Our starting design was an antibody Fv, with both chains resting against a ribosomal L7Ae/L30e/S12e/Gadd45 family protein from a Candidatus Woesearchaeota archaeon. The structures were modelled, so every binding effect here is a prediction, not a measurement.

The target: MAKPSDESGEIKKLLDAGKLVVGTDRTMKHLKNGSAKKVFLSKNVSQETHADVERYARLGGVDVVHAQLTSDEFGALCRRPFGISVLSVAKE

The starting Fv: VH: EVQLVESGGGLIQPGGSLRLSCVVSGFTSSLYADSWIRQAPGKGLEWVSVIAHYGSTNYADSVKGRFTISRDSSQNTLYLQMNSLRAEDTAVYYCARFSEYSQAWGQGTLVTVSS VL: DIQMTQSPSPLSASVGDRVTITCQASQDISYNLNWYQQKPGKAPKLLIHDADILQAGVPSRFSGSGSGTDFTFTISSLQPEDIATYYCQQFDGGTLTFGGGTKVEIK

The predicted pose of the binder on its target:
Amino acid sequence: MAKPSDESGEIKKLLDAGKLVVGTDRTMKHLKNGSAKKVFLSKNVSQETHADVERYARLGGVDVVHAQLTSDEFGALCRRPFGISVLSVAKE
Amino acid sequence: EVQLVESGGGLIQPGGSLRLSCVVSGFTSSLYADSWIRQAPGKGLEWVSVIAHYGSTNYADSVKGRFTISRDSSQNTLYLQMNSLRAEDTAVYYCARFSEYSQAWGQGTLVTVSS
Amino acid sequence: DIQMTQSPSPLSASVGDRVTITCQASQDISYNLNWYQQKPGKAPKLLIHDADILQAGVPSRFSGSGSGTDFTFTISSLQPEDIATYYCQQFDGGTLTFGGGTKVEIK
């Protein structure tokens, strides 16, 4: 049984502080150039996106959280009208 | 192949009503939003309305209270109900469907509001 | 509504010139900005999303930069087929406001 995750509070705090990177493409850019600190994957992230994120995150020692929130819930939390599969935090 | 086809445009008198339709086919993402954007002859793009994946809606101030965006139960047809039409609503109306980084636009339907 | 102020408008340049278009948002919109190209009689085409991410199939001479309130769109070497009107669009906070557009012409 997957361990529950309390990431919604953490994500909301990061969004309110203006520190949350929203979206797959921007997160992948940060992962590839070594500027990502932590990544959140939605519960229903595609297998392809999941594999890409994990590969670059492992190479860079980046913490990856597989969230209990769906892509729809990520979108709603970030006030986007569409679904969001990936969120991240950049290094300061 | 993704296609969006608008229909329902035409000539209408001020104060009239018109309902635009947009039929969507081939869009592969399930987590999309839909929007109407208009362009008056010789002018720039003006956002009109959006309907989110979850069904929440928003409108430009210029149309708030007069226009209503909706979808049918299949989510394959997007609508714009336009009431209390004014001359300044004259434009080509585009529909668009978009997700995180995928977009498709229709080719537009002309609405002319003239006495 | 968030206002988007786009400049210059219009713009004339020669083939091969570096072209720069700017957009300023009335409030902080983070990276939540798209750039579109529109040719006469056509629907707009998305070139750049999220301020600086190039759409697949878009030539590399197109680029974007900026965050917060100030954004820049650049054509590194203007080509004849780049004659069009360019728009920024914000997508922050539940509205999707466009800039006024920049018509790019070859002189």

I'll number each chain sequentially and call antibody residues heavy or light; all others are the target's. The heavy chain gathered around the target's P81, F82 and G83 loop, with heavy H53 and Y54 against helical D72 and heavy E100 hydrogen-bonded to T24. The light chain met D25, R26 and R80. Each mutant was built on the best design so far, the current lead.

With heavy L31I+Y32F+S99L, the predicted interaction suffered badly. Heavy I31 lay against D72 and G83 but lacked leucine's backbone hydrogen bond to G83, while the other two positions still only grazed the target. Heavy F98 also lost P81 and F82, suggesting a disturbed grip on that loop.

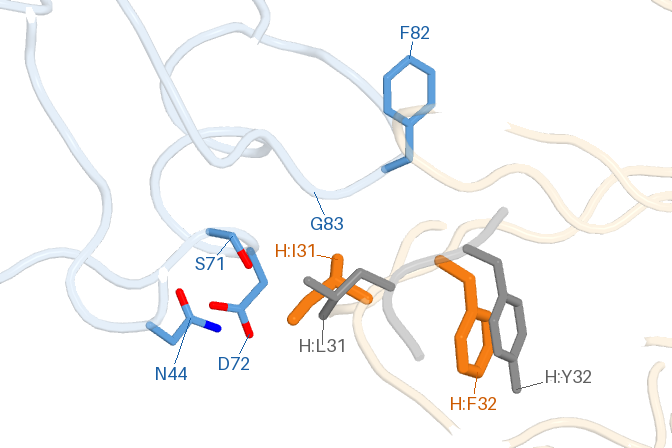
Heavy L31I and Y32F, old side chains gray and new orange, with target D72, F82 and G83 in blue. The close-ups each come from a single predicted structure, whose polar contacts are dashed; a bond that most other predictions lack is treated as absent in the text.

For heavy L31D + light F91E, the computed verdict was a gain. Heavy D31 kept the G83 contacts and hydrogen-bonded to S71, despite the like charge of nearby D72. Light E91 traded packing on R80 for a backbone hydrogen bond to it, and touched F82. Either polar substitution may have helped, and both entered the current lead.

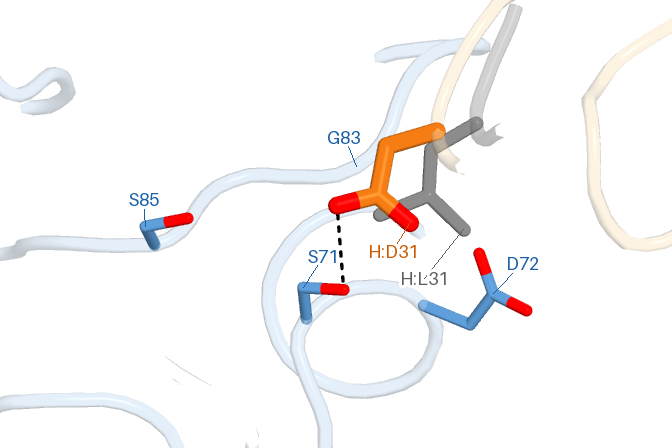
Heavy L31D with target S71, D72 and G83.

The complex carrying heavy Y101F + light D50Y+D52G was predicted to hold far less tightly than the current lead. Heavy F101, lacking a hydroxyl, lost the hydrogen bond to T24. Removing the light aspartates erased salt bridges to R26 and K29, probably leaving that basic patch poorly matched.

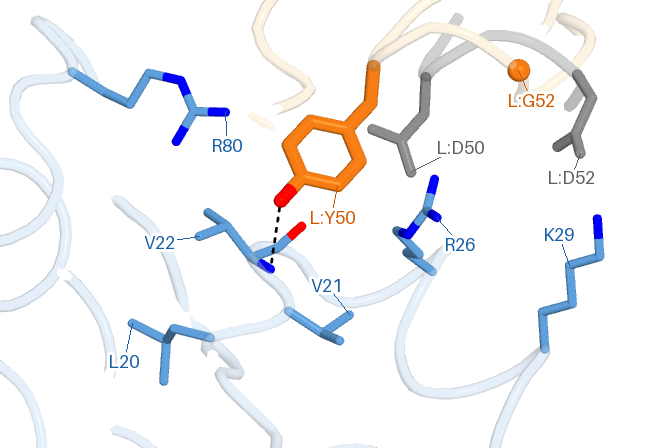
Light D50Y and D52G with target V22, R26, K29 and R80.

Next came heavy D31Y+F98N+E100D, and modelled binding deteriorated sharply. The old residues had held S71 and G83, covered P81 and F82, and hydrogen-bonded to T24, respectively. This mutant could not be placed reliably on the target, so I can't say what replaced those contacts.

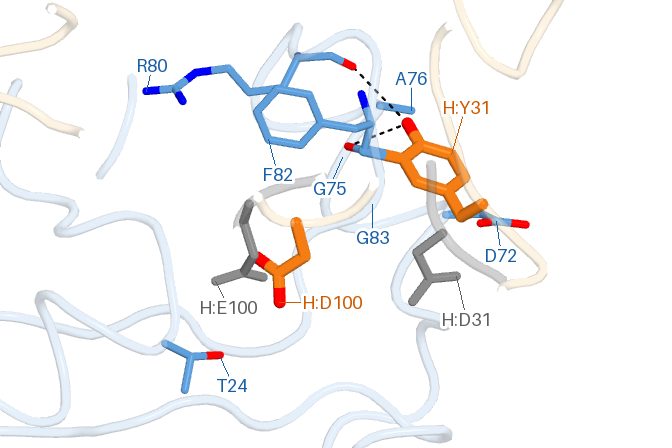
Heavy D31Y and E100D with target T24, D72, F82 and G83.

With heavy Y32M+Y54I, the predicted interaction was essentially unaffected. Heavy M32 stayed peripheral. Heavy I54 kept D72 but gave up tyrosine's contacts with A76, P81 and the R80 backbone. New hydrogen bonds from heavy H53 may have compensated, but neither substitution was kept.

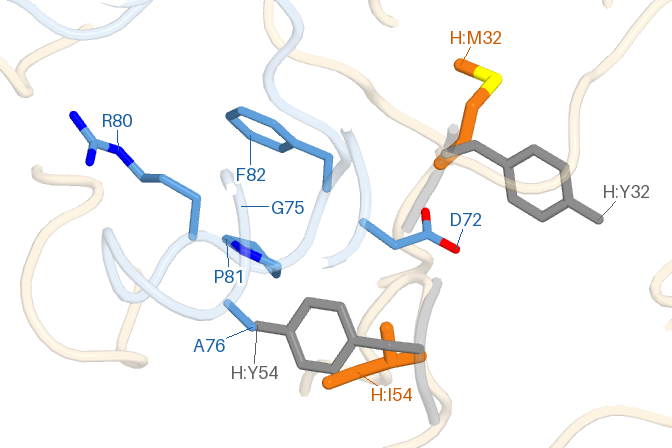
Heavy Y54I and Y32M with target D72, A76, P81 and F82.

The computed verdict on heavy E100M + light D92Y was a loss. Methionine touched V22 and F82 but could not reproduce glutamate's hydrogen bonds to T24 and S85. Light Y92 engaged R79 in place of a salt bridge to R80. Either lost carboxylate could account for the decline.

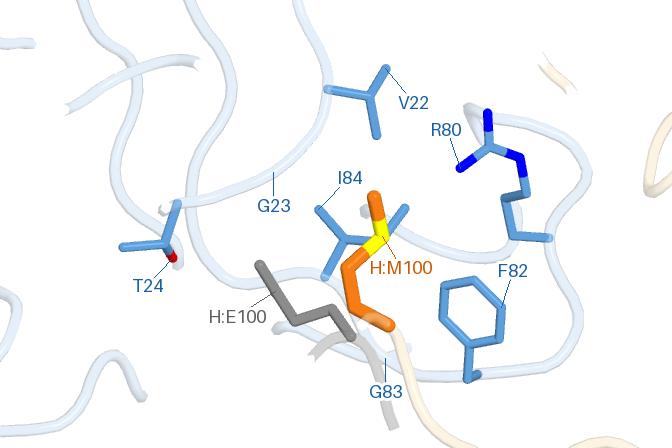
Heavy E100M with target V22, T24 and F82.

The heavy D31N+A33T + light N32M mutant was expected to bind much less tightly than the current lead. Heavy N31 lost the backbone bond to G83, and light M32 the hydrogen bond to R80. Heavy T33 bonded to the P81 backbone, but heavy V50 and A52 lost that proline, perhaps because the larger threonine crowded its pocket.

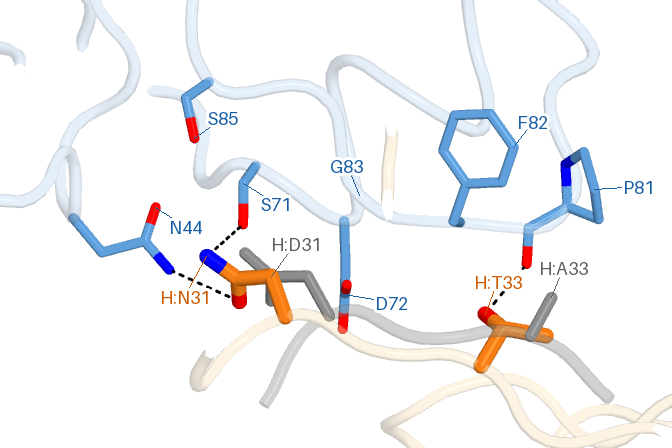
Heavy D31N and A33T with target S71, P81 and G83.

Then came light I53F, and predicted binding improved. Isoleucine had touched only D25 in the current lead, whereas phenylalanine spanned D25, R26 and K29. The broad ring plausibly suited the long hydrocarbon stretches of arginine and lysine. This substitution stood alone, so it earned the credit, and it was carried forward.

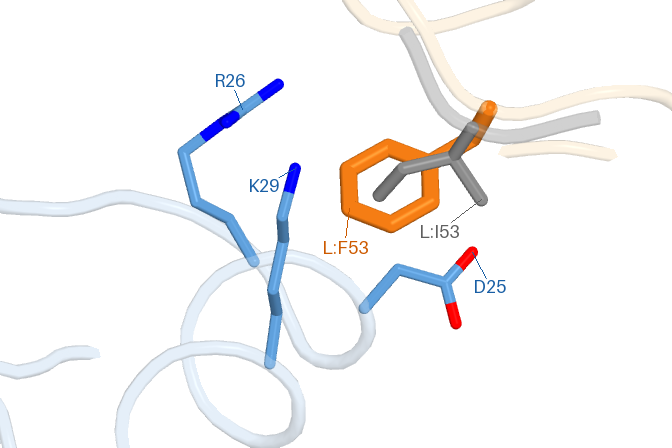
Light I53F with target D25, R26 and K29.

With heavy Y54S+Y101W + light F53N, the modelled interaction suffered greatly. Heavy S54 merely brushed D72, where tyrosine had covered D72, A76 and P81. Light N53 replaced the ring's packing with a hydrogen bond to K29. Heavy W101 gained contact with T24, apparently too little to offset the losses.

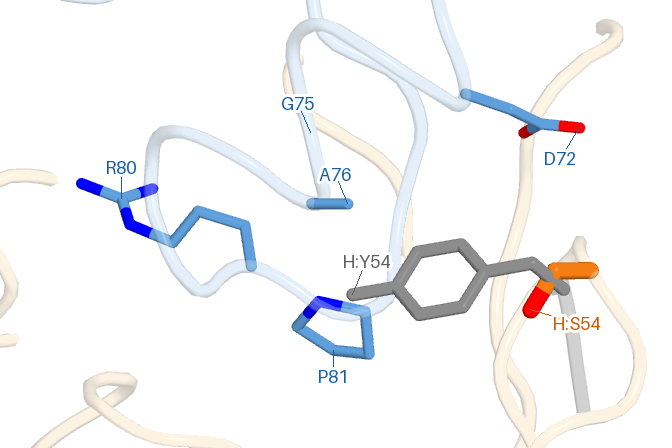
Heavy Y54S with target D72, A76 and P81.

For heavy Y54V+S99I, the predicted verdict was a loss. Heavy V54 retained only D72, and heavy I99, like serine, hardly reached F82. Isoleucine at heavy 54 had shed the same contacts without an evident penalty, so those losses alone did not explain this result.

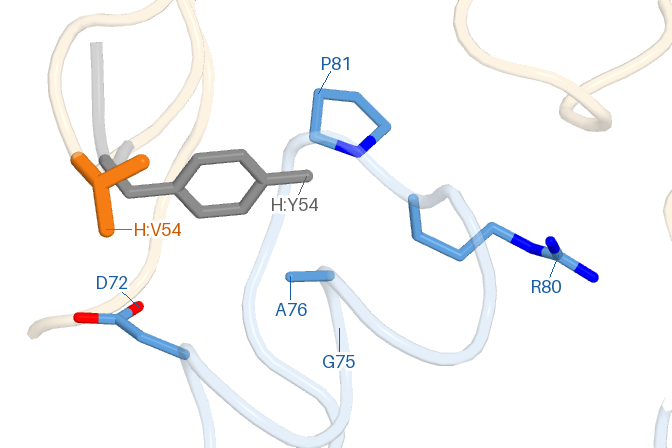
Heavy Y54V with target D72, A76, R80 and P81.

The complex with heavy S30R+H53S+S99T was computed to hold more tightly than the current lead. Heavy R30 reached N44 and bonded to its backbone, where serine had made no lasting contact. Heavy S53 preserved histidine's hydrogen bonds and added others to the P81 and G83 backbones, suggesting that a small hydroxyl fitted closely against the loop. Heavy T99 remained marginal. All three went forward together.

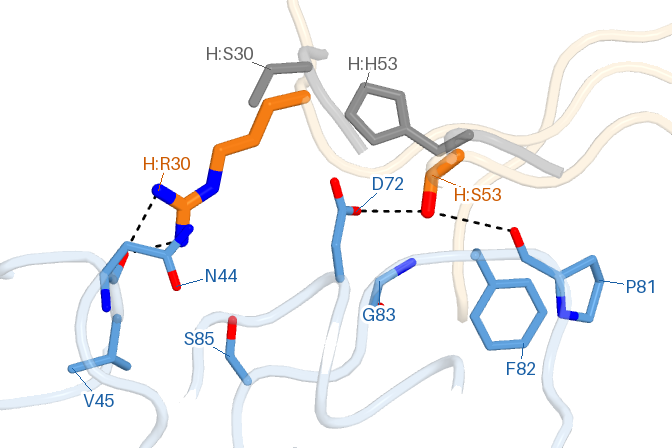
Heavy H53S and S30R with target N44, D72, P81 and G83.

After light G94P, predicted binding stayed about the same. Glycine had only grazed R79 and proline made no consistent contact, so there was probably little at stake. The current lead stood.

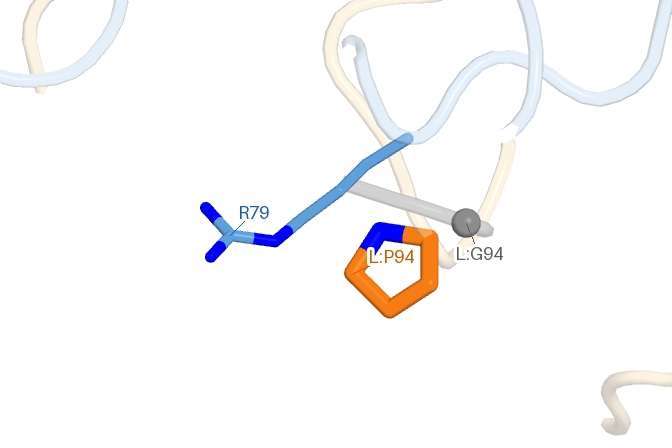
Light G94P with target R79.

With light Y31D+E91Y, the predicted interaction suffered. Light D31 exchanged packing on R26 for a salt bridge, and light Y91 lay against R80 and F82, which glutamate had by then only skimmed. Those contacts looked reasonable; the cost may have come elsewhere, as heavy R30 released N44 and light N32 stopped packing against R80.

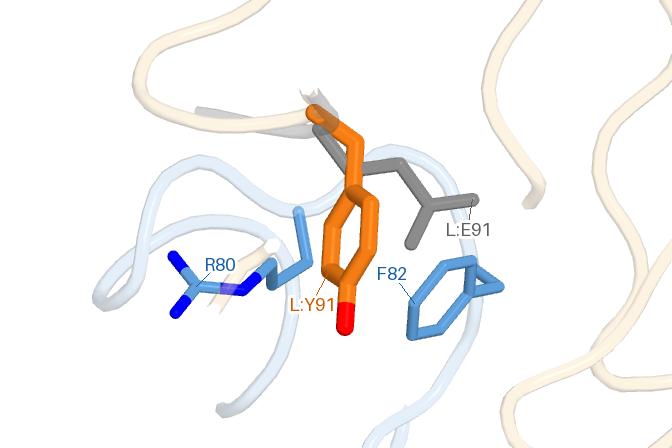
Light E91Y with target R80 and F82.

The computed verdict on light D52N+G94T was neutral, and neither was kept. Light N52 replaced salt bridges to R26 and K29 with a hydrogen bond to R26, while light T94 stayed at the fringe of R79. The charge at light 52 thus seemed dispensable, at least with light D50 present.

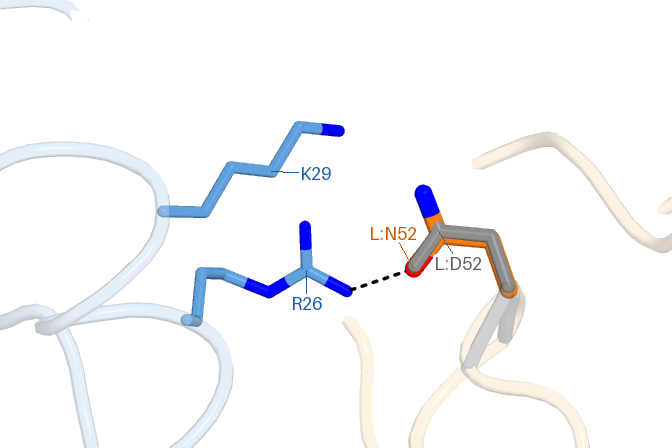
Light D52N with target R26 and K29.

The light G93Y mutant was expected to bind about as tightly as the current lead. Tyrosine rested on R79, which glycine had scarcely touched, and light D92 gained a salt bridge there. The extra contacts brought no clear benefit, so glycine stayed.

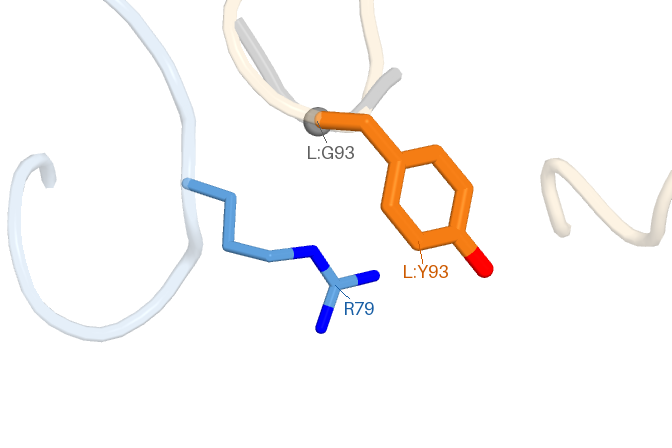
Light G93Y with target R79.

With heavy D31N + light N32S, modelled binding persisted roughly unchanged. Heavy N31 kept its bonds to S71 and G83 and replaced the like-charge pairing with a hydrogen bond to D72. Light S32 still bonded to R80 but no longer packed there, and heavy R30 lost N44. These effects may have cancelled, and neither substitution was adopted.

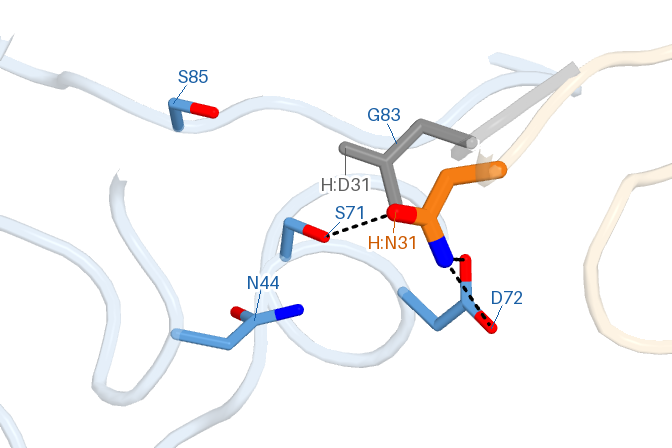
Heavy D31N with target S71, D72 and G83.

The best design therefore carried heavy S30R+L31D+H53S+S99T and light I53F+F91E. It was predicted to bind far better than the start, with a confidently modelled interface.

Its sequence: VH: EVQLVESGGGLIQPGGSLRLSCVVSGFTSRDYADSWIRQAPGKGLEWVSVIASYGSTNYADSVKGRFTISRDSSQNTLYLQMNSLRAEDTAVYYCARFTEYSQAWGQGTLVTVSS VL: DIQMTQSPSPLSASVGDRVTITCQASQDISYNLNWYQQKPGKAPKLLIHDADFLQAGVPSRFSGSGSGTDFTFTISSLQPEDIATYYCQQEDGGTLTFGGGTKVEIK

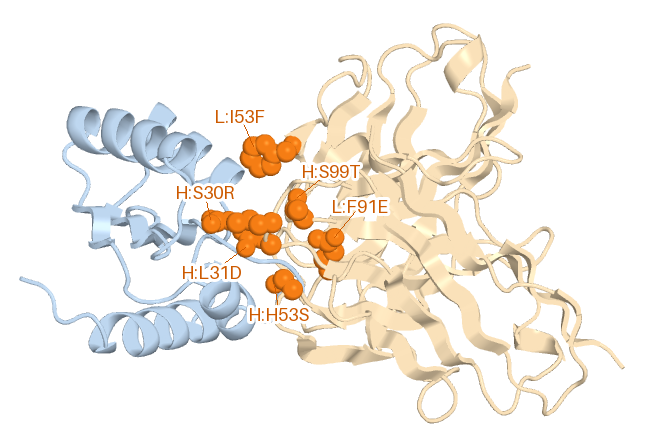
The whole final complex, target pale blue and binder pale orange, with side chains that differ from the start as orange spheres.

So what did this target want? Around P81 and F82, the predictions favored small heavy A33 and A52 beside aromatic heavy F98, with heavy Y54 covering the D72 to A76 helix, although isoleucine was tolerated there in one pairing. They favored hydrogen bonding around that core: serine at heavy 53, aspartate or asparagine at heavy 31, glutamate at heavy 100 for T24, and possibly arginine at heavy 30 for N44. On the light chain, they favored phenylalanine at 53 and aspartate at 50 against the R26 helix, and polar residues at 32 and 91 near R80.

The predictions argued against removing both light-chain acids facing R26, shrinking the interface's aromatic residues together, or putting bulky hydrophobic residues at heavy 99, while extra contact with R79 offered little. Of the predicted gains, only light I53F was isolated; the other preferences were inferred from substitutions made in combination.